# Designing a minibinder against a DUF503 domain-containing protein

The target is a DUF503 domain-containing protein, from a family of unknown function. Its site comprises one face of a helix and a neighbouring strand near the end of the chain.

Target sequence: MPIGKLTIELSIPHAQSLKDRRQVVRSLKDKLRHAFNASVAEMNEGGTLWNQATLCVAVISSSTQSVAQHLESIDKAASRIASTLSAEIADSYAEILSD

The starting minibinder, 94 residues long: SIQILKRMAVKIAKLQKLGVSKKDALAIIEEAIEEAKKIQIERGQYNPKEGPLPYNLRLFREIVKEKARKYGYEPTDDIVDAFTQLGQLAAAMQ

Computed backbone of the complex, before any changes:
């Protein structure tokens, strides 16, 4: 059963505090969990920069969609959601973790 | 694994239905993967000693568009999506 991992590097150029950053990151995580029933975690959240964040998203392959297609759907949705939060996806990385 | 190979064959067949010959599809994906590896190493986004390529999706889509045009194909969204998914599957085989 293949597992997919998407790493999202988020840019929050208008954040003026760590509180602003936390609100954006929490909102994106919650929306992705609900839209895709995905596991989402923030990586290296102890950083001092409030204008960026790294999220990791994990999904298990479903019988209706390949893992590769699933990860691309999540990436496209993450870009749209980030835009509504005045943020953007600087880069995203996809890995298929077989077996 | 055999399941990944089957999914790759489906994507190649989809590219053929979209007008990209099997020979060109294989050439395009091979060239796109190699260029993505080189660029991601240069940017510090990939260390080959740590495993298979962690696929920079935005970079790869742009490389695919460039390579498809080089071979005379219009890089429609369907063609680019199929190549991007094929690339992810190819990386998983490594």
């Amino acid at each position: 059963m293949p597992i997919g991992k998407l790493t999202i590097e988020l840019s929050i150029p208008h954040a003026q505090s760590l509180k602003d950053r936390r609100q954006v990151v929490r909102s994106l995580k919650d929306k992705l969990r609900h839209a895709f029933n995905a596991s989402v975690a923030e990586m290296n959240e102890g950083g001092t920069l409030w204008n960026q964040a790294t999220l990791c998203v994990a999904v298990i392959s479903s019988s209706t969609q390949s893992v590769a297609q699933h990860l691309e759907s999540i990436d496209k949705a993450a870009s749209r959601i980030a835009s509504t939060l005045s943020a953007e996806i600087a880069d995203s990385y996809a890995e298929i973790l077989s077996d | 694994s055999i399941q990944i190979l089957k999914r790759m064959a489906v994507k190649i067949a989809k590219l053929q239905k979209l007008g990209v010959s099997k020979k060109d599809a294989l050439a395009i994906i091979e060239e796109a993967i190699e260029e993505a590896k080189k660029i991601q190493i240069e940017r510090g986004q990939y260390n080959p000693k740590e495993g298979p390529l962690p696929y920079n999706l935005r970079l790869f889509r742009e490389i695919v568009k460039e390579k498809a045009r080089k071979y005379g194909y219009e890089p429609t969204d369907d063609i680019v999506d199929a190549f991007t998914q094929l690339g992810q599957l190819a990386a998983a085989m490594q």

Every structure and binding outcome here is a computer prediction, not a measurement. Each candidate swaps one or two binder residues and is compared with the baseline, the best design up to that point.

## The loop and the adjoining helices

The first candidate changes Gln45 to Glu and Pro54 to Val in the binder's loop. Gln45 hydrogen-bonds to target Tyr93, and Pro54 rests against target Glu95. The pair is predicted to bind far worse, and no reliable bound arrangement emerges. Added negative charge near an acidic strand, or a looser loop, could be responsible.

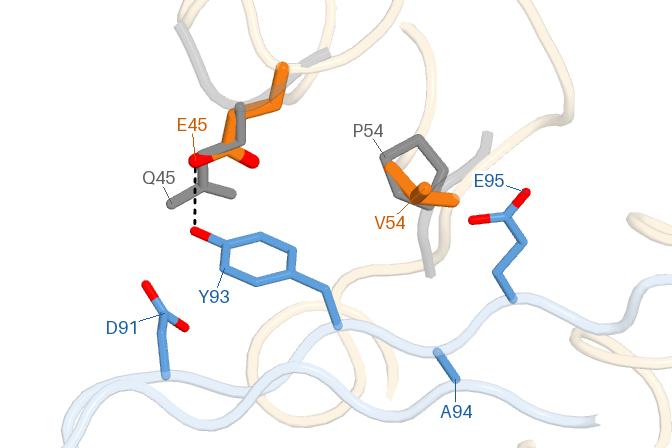
Pro54 to Val and Gln45 to Glu, with old side chains gray, new ones orange, and target Asp91, Tyr93, Ala94 and Glu95 blue. In every panel, a dashed line is a polar contact in that particular model; only those that persist from model to model count as bonds in the text.

Next come Leu57 to Phe in helix 3 and Asp81 to Ser in helix 4. Leu57 touches target Asp75 and Ala94 and shares a backbone hydrogen bond with target Ser92. Asp81 forms a salt bridge with target Lys76 but lies near the like-charged target Glu72. Predicted binding is far better, and this becomes the baseline. Phe57 keeps leucine's contacts and also packs against target Leu6, Leu71, Glu72 and Ser92, while Ser81 hydrogen-bonds to Glu72. Fuller packing and relief of repulsion may both contribute.

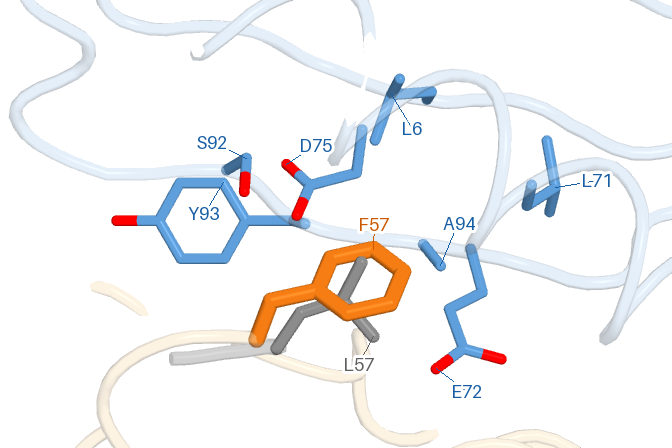
Leu57 to Phe among target Leu6, Leu71, Glu72, Asp75, Ser92 and Ala94.

Tyr55 to Gln in the loop accompanies Arg58 to Lys in helix 3. Tyr55 pairs its backbone with that of target Ala94, and Arg58 hydrogen-bonds to the backbone of target Ile89. This candidate is predicted to bind far worse and cannot be placed with confidence. Lysine preserves charge but not arginine's hydrogen-bonding geometry, though either swap could explain the loss.

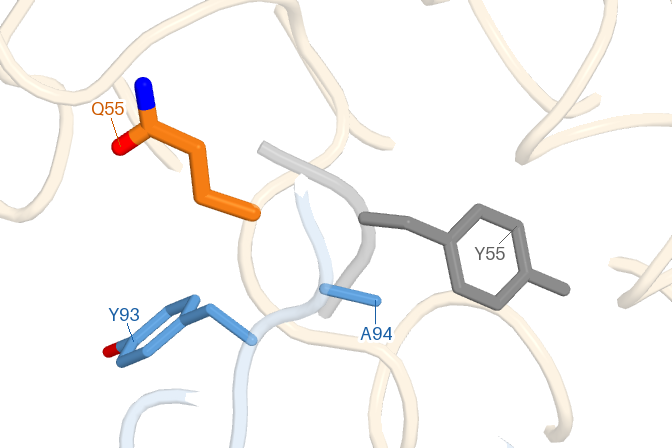
Tyr55 to Gln, overlaid on the baseline's pose, beside target Tyr93 and Ala94.

Another candidate combines Asn56 to Asp in the loop with Gln85 to Gly in helix 4. Asn56 hydrogen-bonds to target Asp91; Gln85 bonds to target Glu72 and touches target Ala68 and Gln69. The prediction is far worse binding, with no dependable pose. Aspartate may repel Asp91, while glycine removes a side chain and tends to destabilize helices.

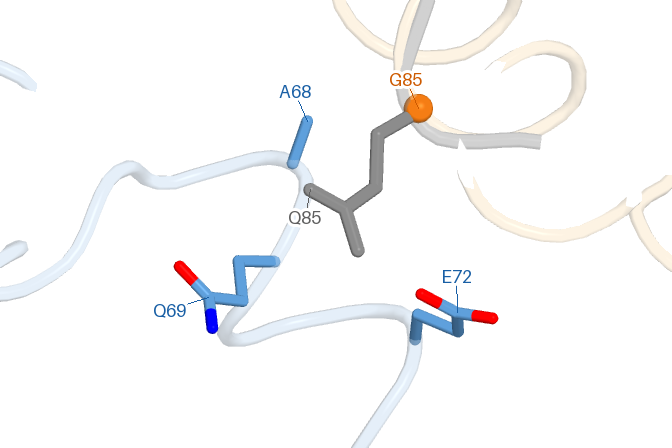
Gln85 to Gly, overlaid on the baseline's pose, near target Ala68, Gln69 and Glu72.

## Helix 1 and the margins of the site

Arg7 to Tyr in helix 1 is paired with Ala92 to Met in helix 4. The old residues touch target Pro2 and Ile96, respectively. The candidate is predicted to bind worse. Tyr7 meets target Ser63, Thr64 and Gln65, and Met92 adds Thr64, but binder Gln88 and Leu89 lose their packing against target Ala94 and Ile96. The extra bulk may displace helix 4.

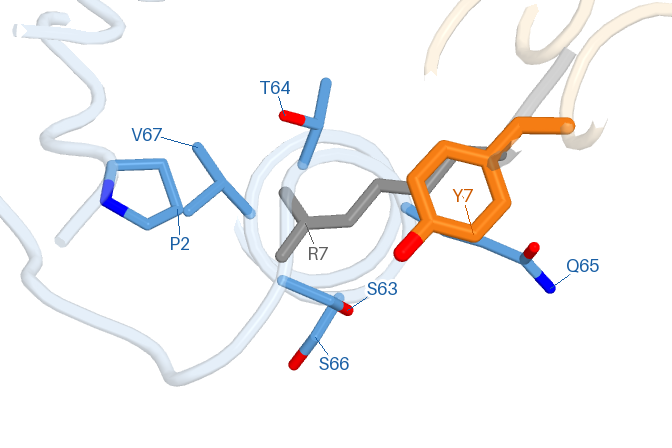
Arg7 to Tyr near target Pro2, Ser63, Thr64 and Gln65.

Ile4 to Tyr and Thr84 to Tyr alter the same two helices. Ile4 contacts target Asp99, and Thr84 lies against target Glu72. Binding is predicted to be far worse. With no trustworthy pose, crowding by one or both rings is only a possible explanation.

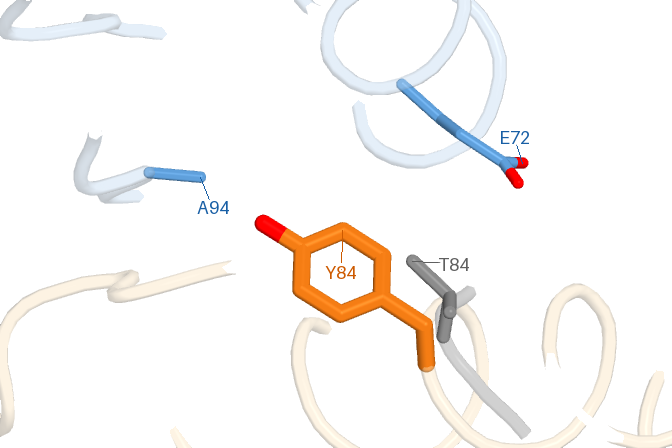
Thr84 to Tyr, overlaid on the baseline's pose, with target Glu72 and Ala94.

Gln45 to Tyr replaces a loop residue that, in this baseline, hydrogen-bonds to target Asp91 and Tyr93. This swap alone gives far worse predicted binding. Tyr45 makes no lasting contact with the target, suggesting that the ring cannot settle where glutamine fits.

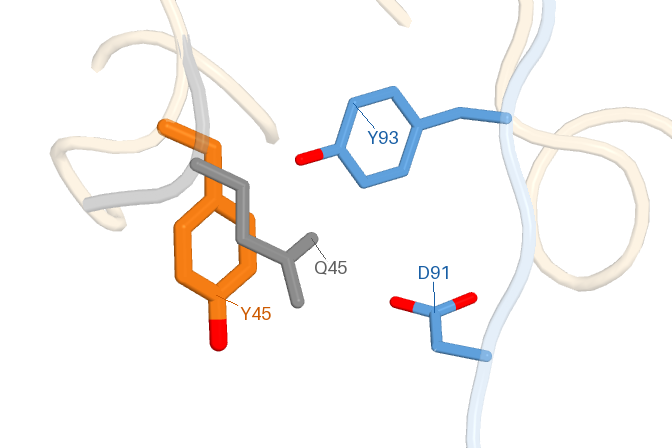
Gln45 to Tyr beside target Asp91 and Tyr93.

Arg7 to Ala shortens the helix 1 side chain that touches target Pro2. The candidate is predicted to bind better and is carried forward. Ala7 nestles against target Thr64 and Gln65, binder Val10 reaches Gln65, and binder Lys11 bonds to that residue's backbone. A small, helix-favoring side chain probably lets helix 1 sit closer.

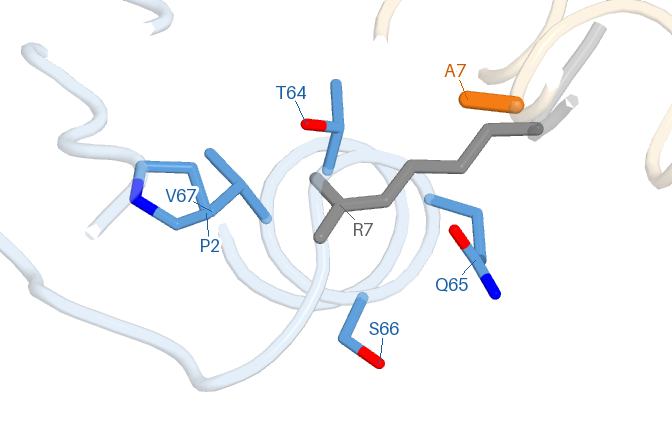
Arg7 to Ala near target Pro2, Thr64 and Gln65.

## Between the target's strand and helix

Pro54 to Glu and Thr84 to Lys place charges in the loop and helix 4. Pro54 now rests on target Tyr93, and Thr84 on target Glu72. Together they are predicted to bind far worse, without a convincing complex. Glutamate sacrifices proline's rigidity and may be repelled by target Glu95, although this pair alone cannot apportion the effect.

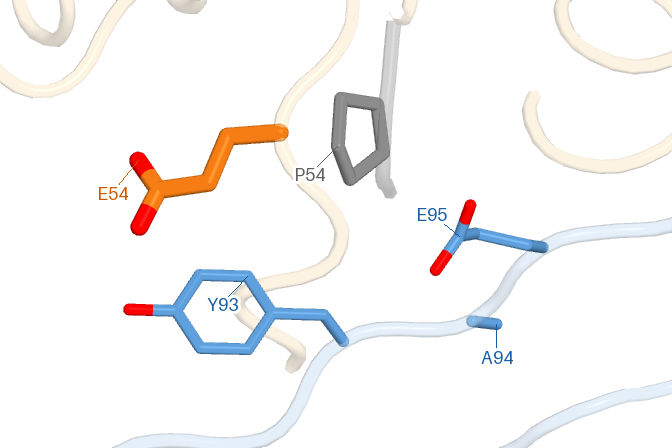
Pro54 to Glu, overlaid on the baseline's pose, along target Tyr93, Ala94 and Glu95.

Phe57 to Leu removes the helix 3 ring lying among target Leu6, Leu71, Glu72, Asp75, Ser92 and Ala94. Far worse binding is predicted. Leucine retains the backbone bond to Ser92 but packs against only Asp75 and Ala94. This single swap isolates the value of phenylalanine, which probably comes from reaching the target's hydrophobic leucines.

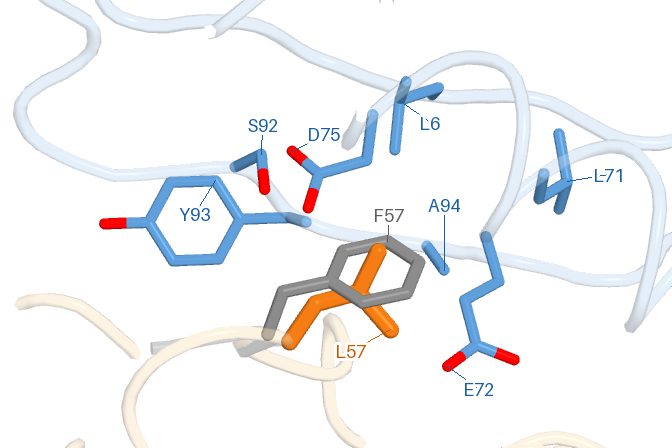
Phe57 to Leu among target Leu6, Leu71, Asp75 and Ala94.

Tyr55 to Pro changes the loop residue whose backbone bonds to target Ala94. The result is predicted to bind far worse. Pro55 only grazes the strand, and the bond disappears. Proline lacks an amide hydrogen and restricts backbone shape, either of which could prevent strand pairing. New salt bridges from binder Arg61 to target Glu72 and Asp75 do not make up the loss.

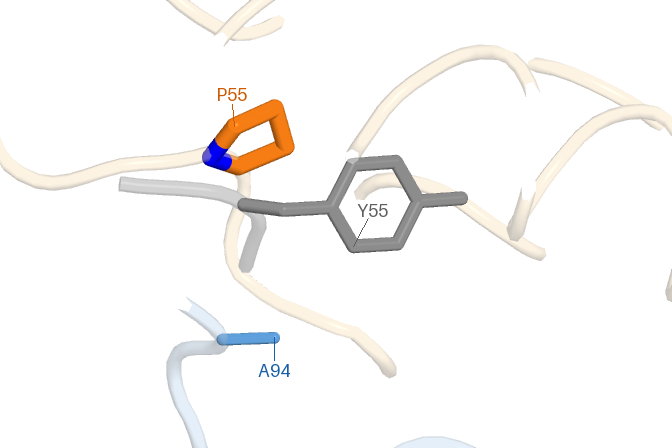
Tyr55 to Pro opposite target Ala94.

Gln45 to Glu is now combined with Phe57 to Lys. Gln45 bonds to target Tyr93, while Phe57 fills the space between the target's helix and strand. Predicted binding is far worse, and the binder finds no well-defined position. Burying a charge beside target Leu6 and Leu71 is likely costly, though Glu45 may contribute too.

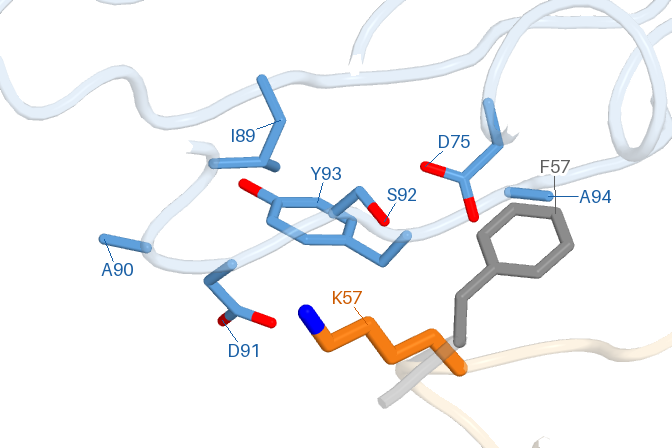
Phe57 to Lys with target Asp75, Ser92, Tyr93 and Ala94.

Thr84 to Lys, by itself, changes a helix 4 contact with target Glu72. It is predicted to bind worse. Lys84 touches Glu72 without forming a salt bridge, and binder Lys11 loses its bond to target Gln65. An opposite charge nearby thus guarantees no gain. The loss is milder than when Pro54 to Glu is included, implying that the loop swap adds harm.

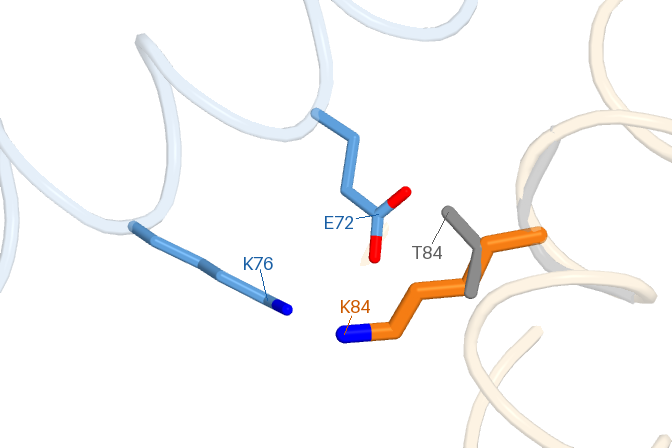
Thr84 to Lys near target Glu72 and Lys76.

Further along helix 4 are Gln88 to Leu and Leu89 to Tyr. Gln88 hydrogen-bonds to the backbone of target Ala68, and Leu89 touches target Ala68 and Ile96. Here the prediction is worse binding. Leu88 gains contact with Ile96 and Tyr89 with target Thor64, but leucine's side chain cannot supply the hydrogen bond. That loss may outweigh the added packing.

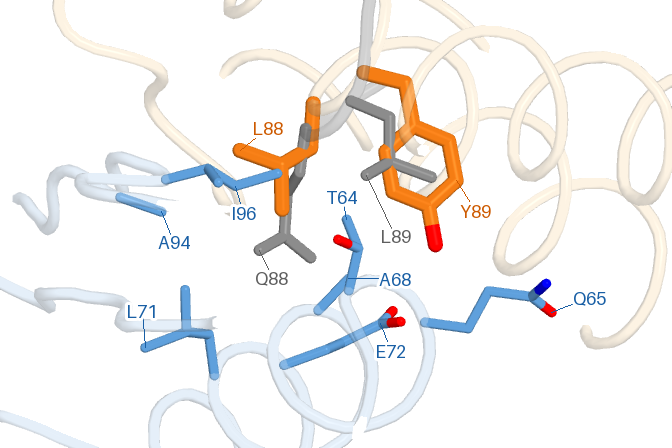
Gln88 to Leu and Leu89 to Tyr against target Thr64, Ala68, Ala94 and Ile96.

Phe57 to Leu returns alongside Ser81 to Gln. The helix 3 ring reaches target Leu6 and Leu71, and the helix 4 serine bonds to target Glu72. This combination is predicted to bind worse. Leu57 falls short of both leucines, and Gln81 scarcely meets Glu72. The penalty is smaller than for Leu57 alone, perhaps because binder Gln88 picks up a bond to Glu72.

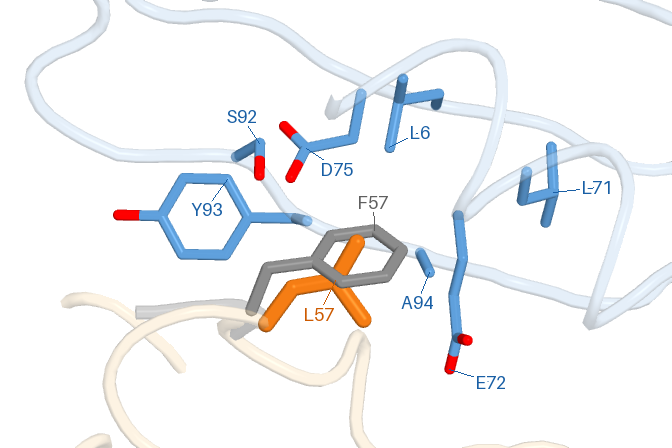
Phe57 to Leu with target Leu6, Leu71, Glu72 and Asp75.

## The strand edge and its flanks

Asn56 to Asp in the loop joins Arg58 to Val in helix 3. Asn56 bonds to target Asp91; Arg58 here forms a salt bridge with target Asp75 and bonds to target Ser79 and Ser92. The candidate is predicted to bind far worse, with its placement unresolved. Both swaps make the binder more negative, which probably suits this acidic patch poorly.

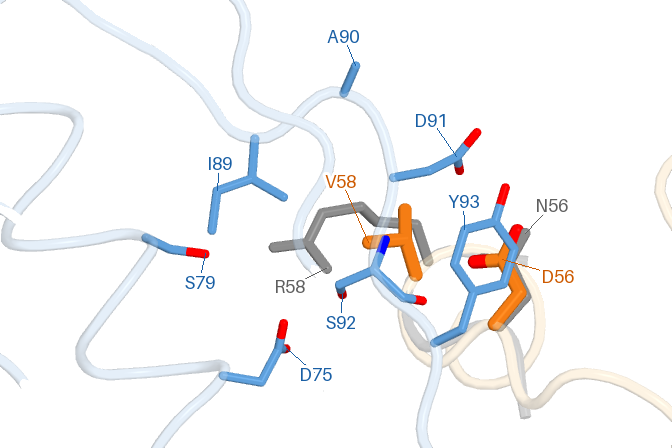
Arg58 to Val and Asn56 to Asp, overlaid on the baseline's pose, near target Asp75, Ser79, Asp91 and Ser92.

Lys11 to Ser in helix 1 comes with Tyr55 to Leu in the loop. Lys11 bonds to the backbone of target Gln65, and Tyr55 both touches target Ala94 and pairs with its backbone. Predicted to bind better, this becomes the baseline. Ser11 has no persistent target contact, while Leu55 preserves the backbone bond. Binder Arg58 gains a bond to the backbone of target Ala90, and binder Arg61 a salt bridge with target Asp75. The interface may settle more favorably, but the swapped residues' own contacts do not explain the gain.

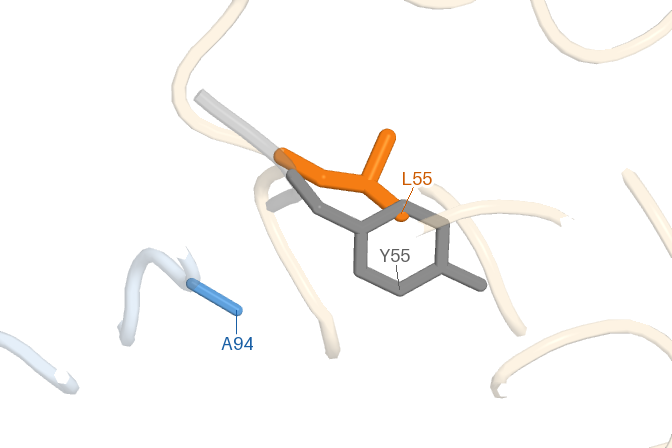
Tyr55 to Leu opposite target Ala94.

Gln45 to Ser in the loop is paired with Leu89 to Tyr in helix 4. Gln45 bonds to target Tyr93, whereas Leu89 now only brushes target Thr64 and Ala68. Predicted binding is about the same, so the baseline stays. Ser45 touches Tyr93 without the bond, and Tyr89 lies against target Thor64, Ala68 and Ile96. A loss and a gain may cancel, or both swaps may matter little.

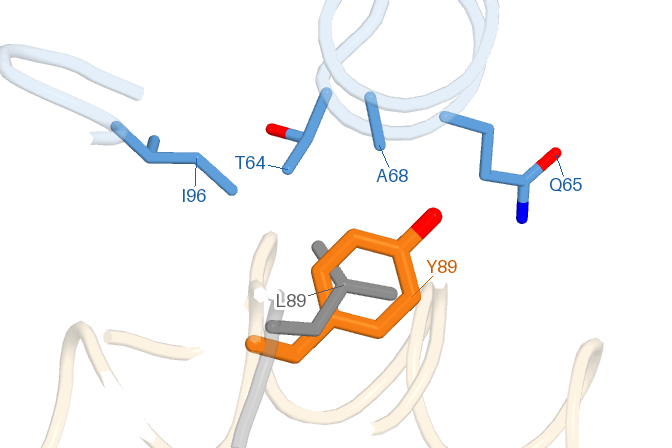
Leu89 to Tyr near target Thor64, Gln65, Ala68 and Ile96.

## The interface as a whole

The best design carries Arg7 to Ala, Lys11 to Ser, Tyr55 to Leu, Leu57 to Phe and Asp81 to Ser. It has a confidently modelled interface and is predicted to bind far better than the start.

Its sequence: SIQILKAMAVSIAKLQKLGVSKKDALAIIEEAIEEAKKIQIERGQYNPKEGPLPLNFRLFREIVKEKARKYGYEPTDDIVSAFTQLGQLAAAMQ

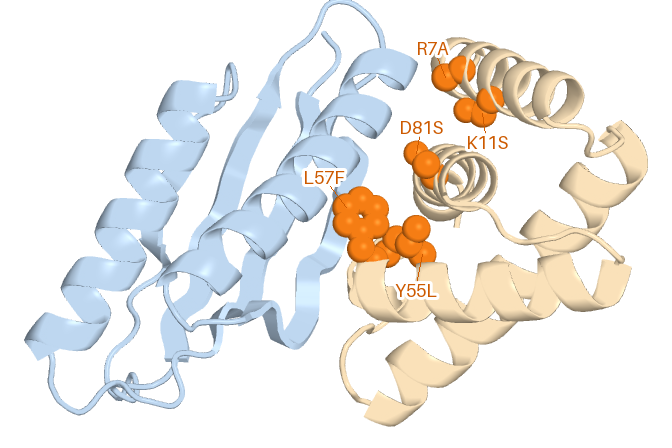
The whole final complex, with the target pale blue, the binder pale orange and side chains that differ from the start as orange spheres.

The predictions favor phenylalanine at binder position 57, reaching target Leu6 and Leu71, together with backbone pairing from binder positions 55 and 57 to target Ala94 and Ser92. Position 55 accepts leucine or tyrosine, while proline is disfavored. Helix 1 fares better with alanine than arginine at position 7. Position 84 prefers threonine to lysine, and position 45 prefers glutamine to tyrosine, with serine tolerated in one combination.

Evidence from paired swaps is less direct. It supports keeping binder Pro54 and Arg58, neutral hydrogen-bonding side chains at binder positions 56, 81 and 85 opposite target Asp91 and Glu72, and binder Gln88 against the backbone of target Ala68. The predictions argue against acidic residues in the loop facing the strand, a shorter or charged residue at position 57, and added bulk chosen merely because it touches more of the target.